How side-chain changes affect a nanobody's predicted binding to SlyA

The target is the transcriptional regulator SlyA, and the binder is a nanobody, a single antibody domain with three binding loops (CDR1, CDR2 and CDR3).

Target, SlyA: MRTKINPDSFGFLISDIGRLSRGVFEREIEAAELPVTAAEARVLAHMARCGATRQHMLAESLGMTPMSLTGFLDRLEAAELIARTADPNDRRAKIASLTPRANDILSQIAQAGARVETIISEGLTPEQWQTFRATALTLRQNLSASRGATCKSEAAE

Starting nanobody: QVQLVESGGGLVQPGGRLRLSCAASGFDLSLFNVQWYRQSPGTERELVAAIMGNRDNTDYGDSVKGRFTISRDNAKTTVYLEMNSLKPEDTATYYCSASGYLFEYWGRGTQVTVSS

The predicted pose of the binder on its target:
Amino acid sequence: MRTKINPDSFGFLISDIGRLSRGVFEREIEAAELPVTAAEARVLAHMARCGATRQHMLAESLGMTPMSLTGFLDRLEAAELIARTADPNDRRAKIASLTPRANDILSQIAQAGARVETIISEGLTPEQWQTFRATALTLRQNLSASRGATCKSEAAE
Amino acid sequence: QVQLVESGGGLVQPGGRLRLSCAASGFDLSLFNVQWYRQSPGTERELVAAIMGNRDNTDYGDSVKGRFTISRDNAKTTVYLEMNSLKPEDTATYYCSASGYLFEYWGRGTQVTVSS
Repeated sequence: MRTKINPDSFGFLISDIGRLSRGVFEREIEAAELPVTAAEARVLAHMARCGATRQHMLAESLGMTPMSLTGFLDRLEAAELIARTADPNDRRAKIASLTPRANDILSQIAQAGARVETIISEGLTPEQWQTFRATALTLRQNLSASRGATCKSEAAE
Repeated sequence: QVQLVESGGGLVQPGGRLRLSCAASGFDLSLFNVQWYRQSPGTERELVAAIMGNRDNTDYGDSVKGRFTISRDNAKTTVYLEMNSLKPEDTATYYCSASGYLFEYWGRGTQVTVSS
């Protein structure tokens, strides 16, 4: 048996769904004309998910290079939406966290992106949608070696 | 202020009816997929009914199918749960949840008690 690309393989489907859903989100954020870019909105939402986190772990979980993430964090810190502090246990590492000023913009991001889930789930029944999410949670747990976290665990410090 | 608020719970006799409401303030509920959950003390939260945001497709948990109906009002600012033929097993706190892409809203719950 020689190589045969399956364009609808699991690998291509999951990659495409991730990319396309991000595109819908970014377009909704841009249309809302918030005082952050769509990419900055995605970074802020991810930081809200993870809590205070080392920069390199944040870059890894966002799928960004450290250089790209640093650029976003510089702008967000200048806007007082995040803060960075030195890790007391590793002076070469920085811990990034949201400030209280981020709460309002996160609420605006949530409202601006509200349609994204309904756009993605168009034509599905609630049972189909929930089965997909439950299956995806299992897949993610298998890929995370059963640690259950999508962000770096504090215990790994 | 962004809020999701349930109402309409209460005490009712077996075989009775209740209508629960889930209303949003500070955001447009019509843009969200909406679910009703219930939880009795000592148990895990159980999905009761769901309605999709774009076509109002619905689904129900097996234990309530045929007895409960989820719907939206015409303005799509409120989601209802019509509960008929209530049984003591339906006694629980009922929670409304609205899910979007990265964010999810929950109400504080409303108590339903089915007892003679």

Residues are numbered sequentially along each chain as shown. The structures and the binding outcomes described here are all computed estimates, and none of them has been measured.

The first variant is F32L + N33P, two neighboring changes in CDR1. In the starting design, Phe32 packs against the target's Ala114, and Asn33 hydrogen-bonds to the target's Glu117. The variant is predicted to bind more weakly, so the starting design stays the running best. Leu32 still rests on Ala114, but Pro33 only packs against Glu117, and the hydrogen bond is gone. Nearby, the binder's Leu31 also loses its contact with Ala114. Proline's small, nonpolar side chain is probably a poor partner for a charged glutamate, though the two changes cannot be separated.

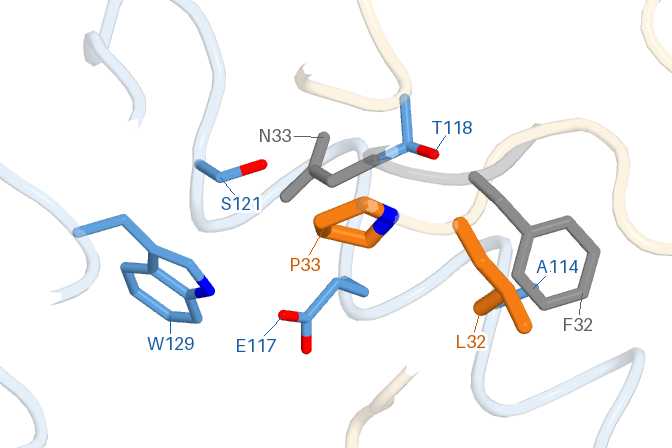
F32L and N33P in CDR1, with the old side chains in gray, the new ones in orange and the target's residues, including Ala114 and Glu117, in blue. In every panel, a dashed line is a polar contact in that particular model; a bond that most other predictions lack is treated as absent in the text.

S99D + Y101E moves to CDR3. Ser99 hydrogen-bonds to the target's Glu117. Tyr101 reaches further, packing on the target's Ser21, Phe25, Val116 and Ile120 while hydrogen-bonding to Ser21. The calculation strongly disfavors this pair, and the starting design is kept. Neither new side chain settles into a position the model can place with confidence, so no replacement contacts can be described. A likely reason is charge: both changes add a negative side chain to a region that already holds Glu117, and Glu101 also gives up an aromatic ring.

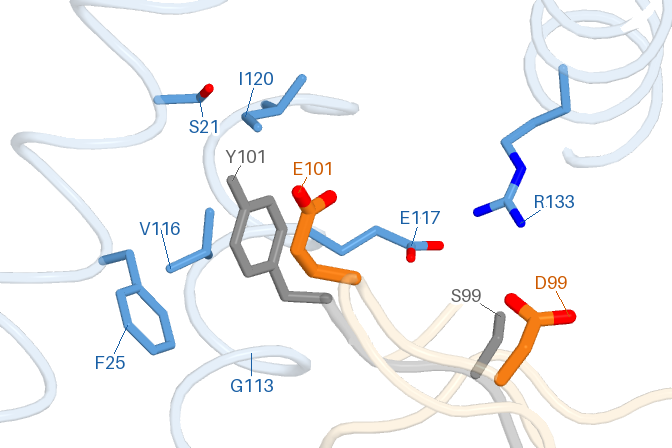
S99D and Y101E in CDR3, near the target's Ser21, Phe25, Val116, Glu117 and Ile120.

N54Y + R55H changes the tip of CDR2. Asn54 packs on the target's Glu122 and hydrogen-bonds both to it and to the backbone of Thr118. Arg55 forms a salt bridge with the same Glu122. Predicted binding is about unchanged, and the starting design remains the running best. Tyr54 still packs on Glu122 and hydrogen-bonds to it through its own backbone, while His55 replaces the salt bridge with a hydrogen bond. Elsewhere, the binder's Leu47 gains contact with the target's Gln130 and Tyr105 with Ala110, but Leu31 loses Ala114. The level result may reflect that Glu122 keeps polar partners throughout.

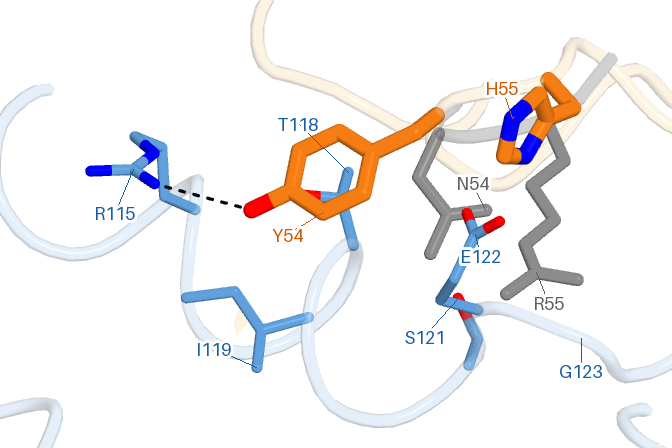
N54Y and R55H in CDR2, beside the target's Thr118 and Glu122.

R55H + E104K tries the same histidine with a different companion. Arg55 again starts from its salt bridge with the target's Glu122, while Glu104, in CDR3, has no steady target contact. The calculation sees no real difference, and nothing is carried forward. His55 packs on Glu122 and hydrogen-bonds to it, although the binder's Asn54 no longer packs there. Lys104 comes only marginally near the target's Glu154 and Glu157. Its positive charge suits those glutamates, but so slight a contact would be expected to add little.

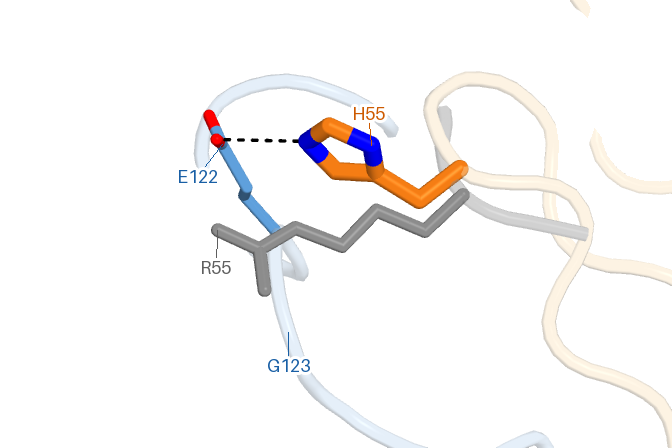
R55H in CDR2, facing the target's Glu122 and Gly123.

F32W + T58N pairs a larger aromatic residue in CDR1 with a polar change in CDR2. Phe32 packs on the target's Ala114, and Thr58 only grazes the target's Pro126. This variant is predicted to bind about as well as the starting design, which is retained. Trp32 covers Ala110 as well as Ala114, and Asn58 grazes Pro126 just as threonine did. Other contacts shift: the binder's Asp28 and Tyr101 gain backbone hydrogen bonds to the target's Gln111 and Gly113, while Phe27 stops packing on Gln111 and Asn54 on Glu122. The wider ring's gain may be offset by those losses.

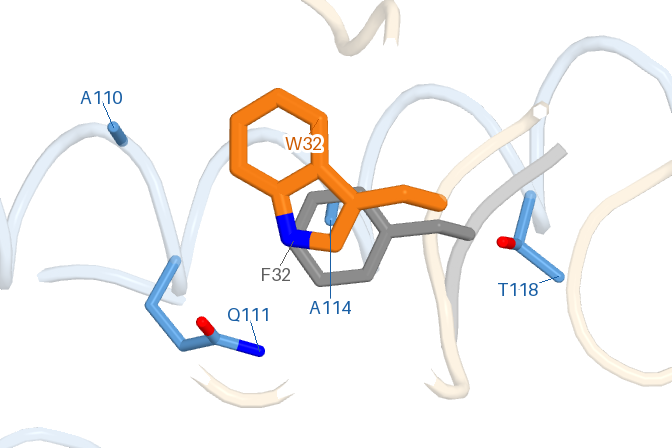
F32W in CDR1, over the target's Ala110 and Ala114.

F27Y + R55K makes two conservative changes, one in CDR1 and one in CDR2. Phe27 packs on the target's Gln111, and Arg55 holds its salt bridge with the target's Glu122. Again the outcome is level, and the starting design stays in place. Tyr27 packs on Gln111 as before, but Lys55 keeps only a marginal contact with Glu122 despite carrying the same charge as arginine. That suggests the salt bridge contributes little here, unless the tyrosine compensates for its loss.

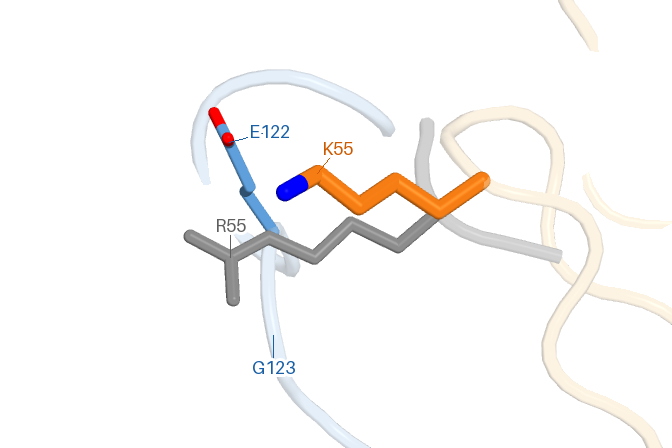
R55K in CDR2, near the target's Glu122.

Y101V + F103W alters two aromatic residues of CDR3. Tyr101 has the broad contacts with the target's Ser21, Phe25, Val116 and Ile120 described above, and Phe103 packs on the target's Ala110. Predicted binding falls sharply, leaving the starting design as the running best. The model places neither Val101 nor Trp103 with confidence. Valine has neither the ring nor the hydroxyl of tyrosine, which may account for part of the drop, but the tryptophan could be responsible too.

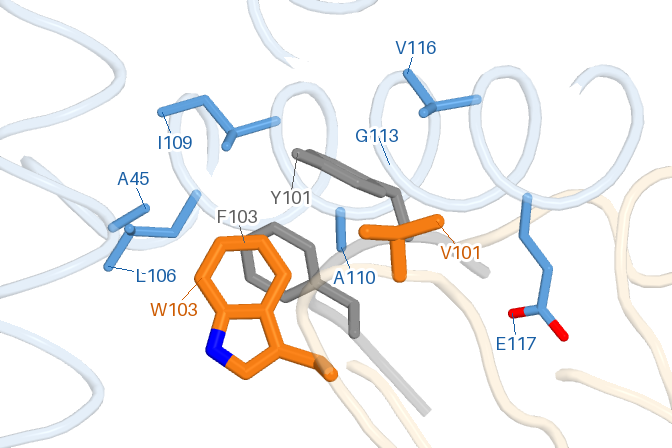
Y101V and F103W in CDR3, around the target's Ala110 and Val116.

D28L + N57D changes one residue in CDR1 and one in CDR2. Asp28 has no steady target contact, whereas Asn57 hydrogen-bonds to the backbone of the target's Leu124. This variant is predicted to bind more tightly and becomes the running best. Leu28 forms a hydrogen bond to the target's Gln111 through its backbone, and Asp57 now packs on the target's Pro126. Around them, the binder's Gly26 gains a backbone hydrogen bond to Ser107, Leu31 packs on Gln111 instead of Ala114, and Phe32 reaches Ala110. Against that, Ala50 loses Pro126 and Met52 loses Thr125. With contacts both gained and lost, the model does not show which change helps.

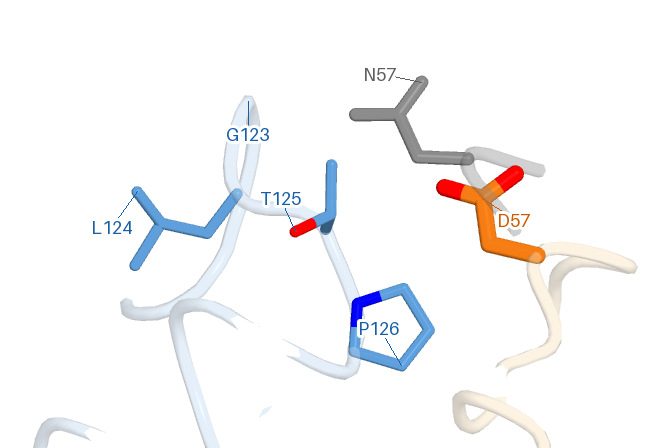
N57D in CDR2, beside the target's Leu124 and Pro126.

Y28, G54 and T57 are tested on that new background as L28Y + N54G + D57T. Leu28 has its backbone hydrogen bond to the target's Gln111, Asn54 now only grazes Thr118, and Asp57 packs on Pro126. The calculation favors the triple change, which replaces the previous running best. Tyr28 keeps the backbone bond, Gly54 still grazes Thr118, and Thr57 packs on the target's Thr125. The binder's Leu31 now spans Ala114, Arg115 and Thr118, giving up Gln111, while Gly26 loses its bond to Ser107 and Tyr101 one to the backbone of Arg22. Leu31's broader nonpolar contact may help, but no single change can be credited.

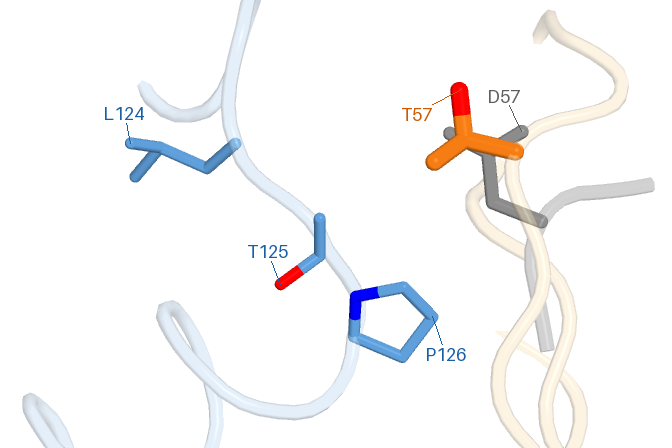
D57T in CDR2, near the target's Thr125 and Pro126.

Y28D + G53A + R55G is built on this improved design. Tyr28 contributes the backbone hydrogen bond to the target's Gln111, Gly53 grazes Thr118, and the side chain of Arg55 now hydrogen-bonds to the backbone of Ser121 and Leu124. The variant is predicted to weaken binding, so its changes are dropped. Asp28 preserves the backbone bond and Ala53 the slight contact, but Gly55 touches nothing steadily. The binder's Leu31 also loses Arg115 and Thr118, and Thr57 loses Thr125. Glycine has no side chain with which to replace arginine's hydrogen bonds, a plausible contributor to the loss.

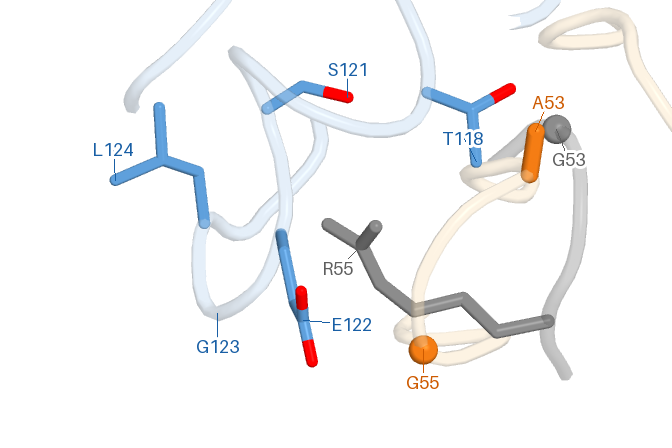
G53A and R55G in CDR2, near the target's Thr118, Ser121 and Leu124.

G100P + F103Y + Y105F reworks CDR3. Gly100 merely grazes the target's Glu117, Phe103 packs on Ala45, Leu106, Ile109 and Ala110, and Tyr105 packs on Ala110. The result is a large predicted loss, and the running best is unchanged. Yet Pro100 gains packing on Gly113 and Ala114, Tyr103 keeps all four contacts and adds a hydrogen bond to the backbone of Leu106, and Phe105 still covers Ala110. The listed contacts therefore do not explain the fall. Proline's rigidity could disturb the loop, but that remains a guess.

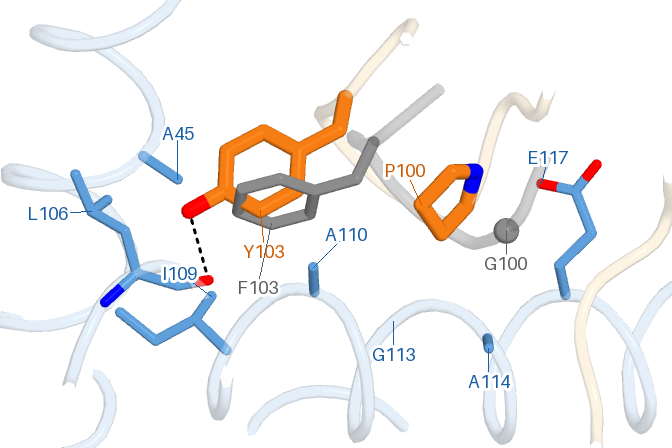
G100P and F103Y in CDR3, around the target's Leu106, Ile109, Ala110 and Gly113.

G54Q + Y105K puts longer polar side chains into CDR2 and CDR3. Gly54 grazes the target's Thr118, and Tyr105 packs on Ala110. The calculation disfavors this combination by a wide margin, and it is not carried forward. Gln54 grazes Arg115 and Thr118, while Lys105 has no steady contact. The binder's Leu31 also abandons Ala114, Arg115 and Thr118 for Gln111, even as Arg55 regains a salt bridge with Glu122. Replacing an aromatic ring with a charged chain beside nonpolar Ala110 is one likely cost.

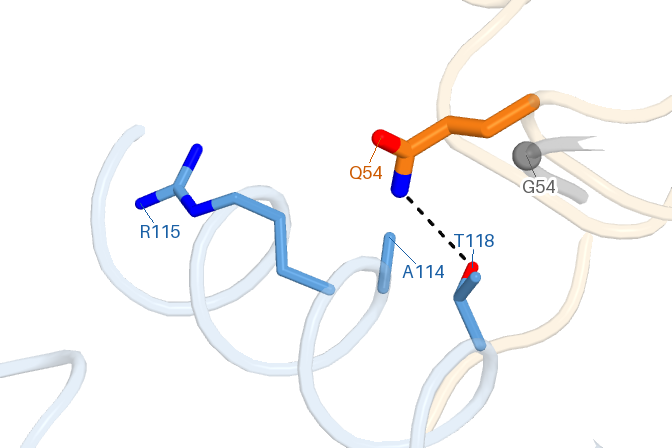
G54Q in CDR2, near the target's Arg115 and Thr118.

Y28Q + L102M tests CDR1 and CDR3 together. Tyr28 supplies its backbone hydrogen bond to the target's Gln111, and Leu102 packs on the target's Phe25. No meaningful change is predicted, and the running best stands. Gln28 makes the same backbone bond, and Met102 packs on Phe25 and also on Ala45, though the binder's Tyr101 loses a backbone hydrogen bond to Glu117. Methionine and leucine are both nonpolar, which fits their similar behavior against Phe25.

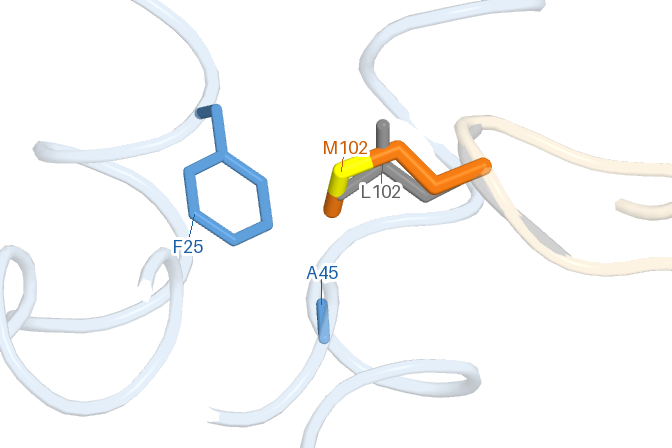
L102M in CDR3, against the target's Phe25 and Ala45.

R55G + Y101W + Y105Q spans CDR2 and CDR3. Arg55 hydrogen-bonds to the backbone of the target's Ser121 and Leu124. Tyr101 packs on Ser21, Phe25 and Val116, with hydrogen bonds to Ser21 and, through its backbone, to Glu117. Tyr105 packs on Ala110. Binding is predicted to become far weaker, so the running best is kept. Trp101 retains the packing and adds Gly113 and Ile120, but loses the hydrogen bond to Ser21. Gly55 and Gln105 make no steady contact. Three lost side-chain interactions together offer a reasonable explanation, without showing which matters most.

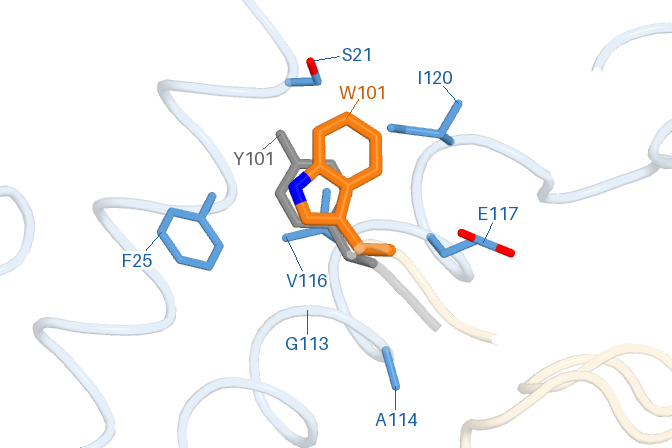
Y101W in CDR3, among the target's Ser21, Phe25, Val116 and Ile120.

L31F + N33F brings two phenylalanines into CDR1. Leu31 packs on the target's Ala114, Arg115 and Thr118, and Asn33 hydrogen-bonds to Glu117. The pair is predicted to strengthen binding and becomes the running best. Phe31 keeps all three contacts. Phe33 gives up the hydrogen bond and instead packs on the target's Pro126, Trp129 and Gln130. The binder's Tyr101 gains a hydrogen bond to the backbone of Ser21, while Thr57 loses Thr125. The new aromatic packing at position 33 probably outweighs the lost polar contact, although Phe31 may also contribute.

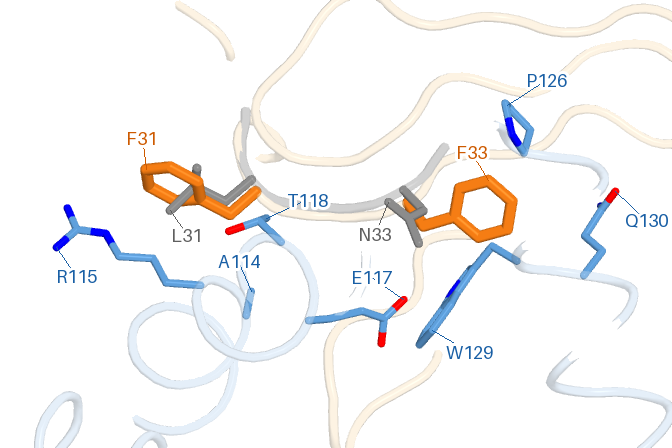
L31F and N33F in CDR1, near the target's Ala114, Thr118, Pro126 and Trp129.

G54S + R55Y + F103A starts from that design. Gly54 grazes the target's Thr118, Arg55 hydrogen-bonds to the backbone of Ser121 and Leu124, and Phe103 packs on Ala45, Leu106, Ile109 and Ala110. The prediction is much weaker binding, and the changes are rejected. Ser54 still grazes Thr118, Tyr55 only skims Glu122, and Ala103 retains just a slight contact with Ala110. The binder's Phe27 and Phe32 also lose packing on Gln111, and Phe32 on Ala110. Alanine is too small to replace phenylalanine's nonpolar surface, a likely part of the loss.

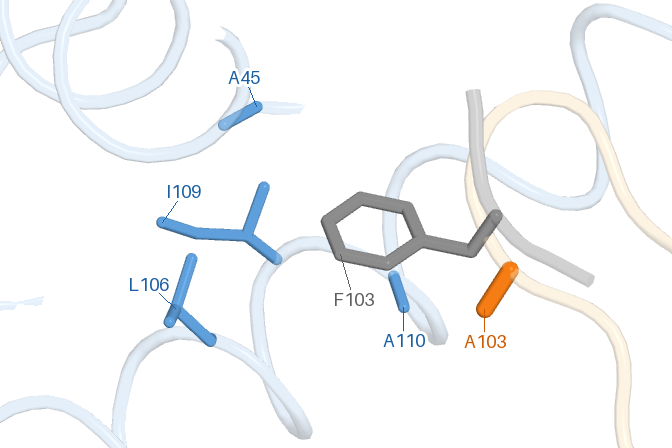
F103A in CDR3, facing the target's Ala45, Leu106, Ile109 and Ala110.

The overall best is therefore the design carrying L31F + N33F, predicted to bind far better than the starting one. Relative to the start, it has D28Y, L31F, N33F, N54G and N57T.

Best nanobody: QVQLVESGGGLVQPGGRLRLSCAASGFYLSFFFVQWYRQSPGTERELVAAIMGGRDTTDYGDSVKGRFTISRDNAKTTVYLEMNSLKPEDTATYYCSASGYLFEYWGRGTQVTVSS

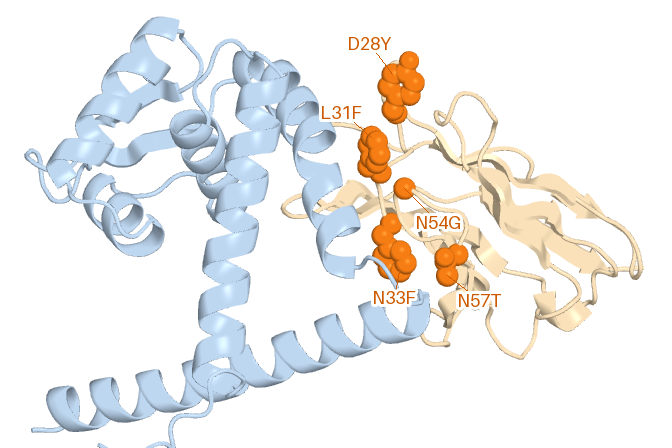
The whole complex of the best design, with the target in pale blue, the binder in pale orange and the changed side chains as orange spheres.

What the predictions favor on this target is a largely nonpolar, aromatic binder surface, with polar contacts at its edges. In CDR3, Tyr101 suits the pocket lined by the target's Ser21, Phe25, Val116 and Ile120, because it offers both a ring and a hydroxyl. Glutamate, valine and tryptophan there all appear in much weaker variants, always alongside other changes. Phe103 fills the nonpolar patch of Ala45, Leu106, Ile109 and Ala110; keep it, since tryptophan, tyrosine and alanine also fare badly in combination. At 105, keep tyrosine on Ala110 and avoid lysine or glutamine; phenylalanine is unresolved. Position 102 accepts leucine or methionine against Phe25.

In CDR1, a large aromatic residue at 33 is favored against Pro126, Trp129 and Gln130, with phenylalanine at 31 over Ala114, Arg115 and Thr118. Position 32 takes phenylalanine or tryptophan. Position 28 meets Gln111 through its backbone, so its side chain seems fairly free.

In CDR2, arginine at 55 is the safest choice. Histidine and lysine are tolerated in the starting background, but glycine and tyrosine appear only in weaker variants. Glycine at 54 and threonine at 57 belong to the best design, though neither has been isolated. Ala50 and Met52 pack near Pro126 but are never varied, so their importance is untested. Above all, be wary of adding negative charge near Glu117, proline within CDR3, or small or charged side chains where aromatic rings meet the target's nonpolar surface.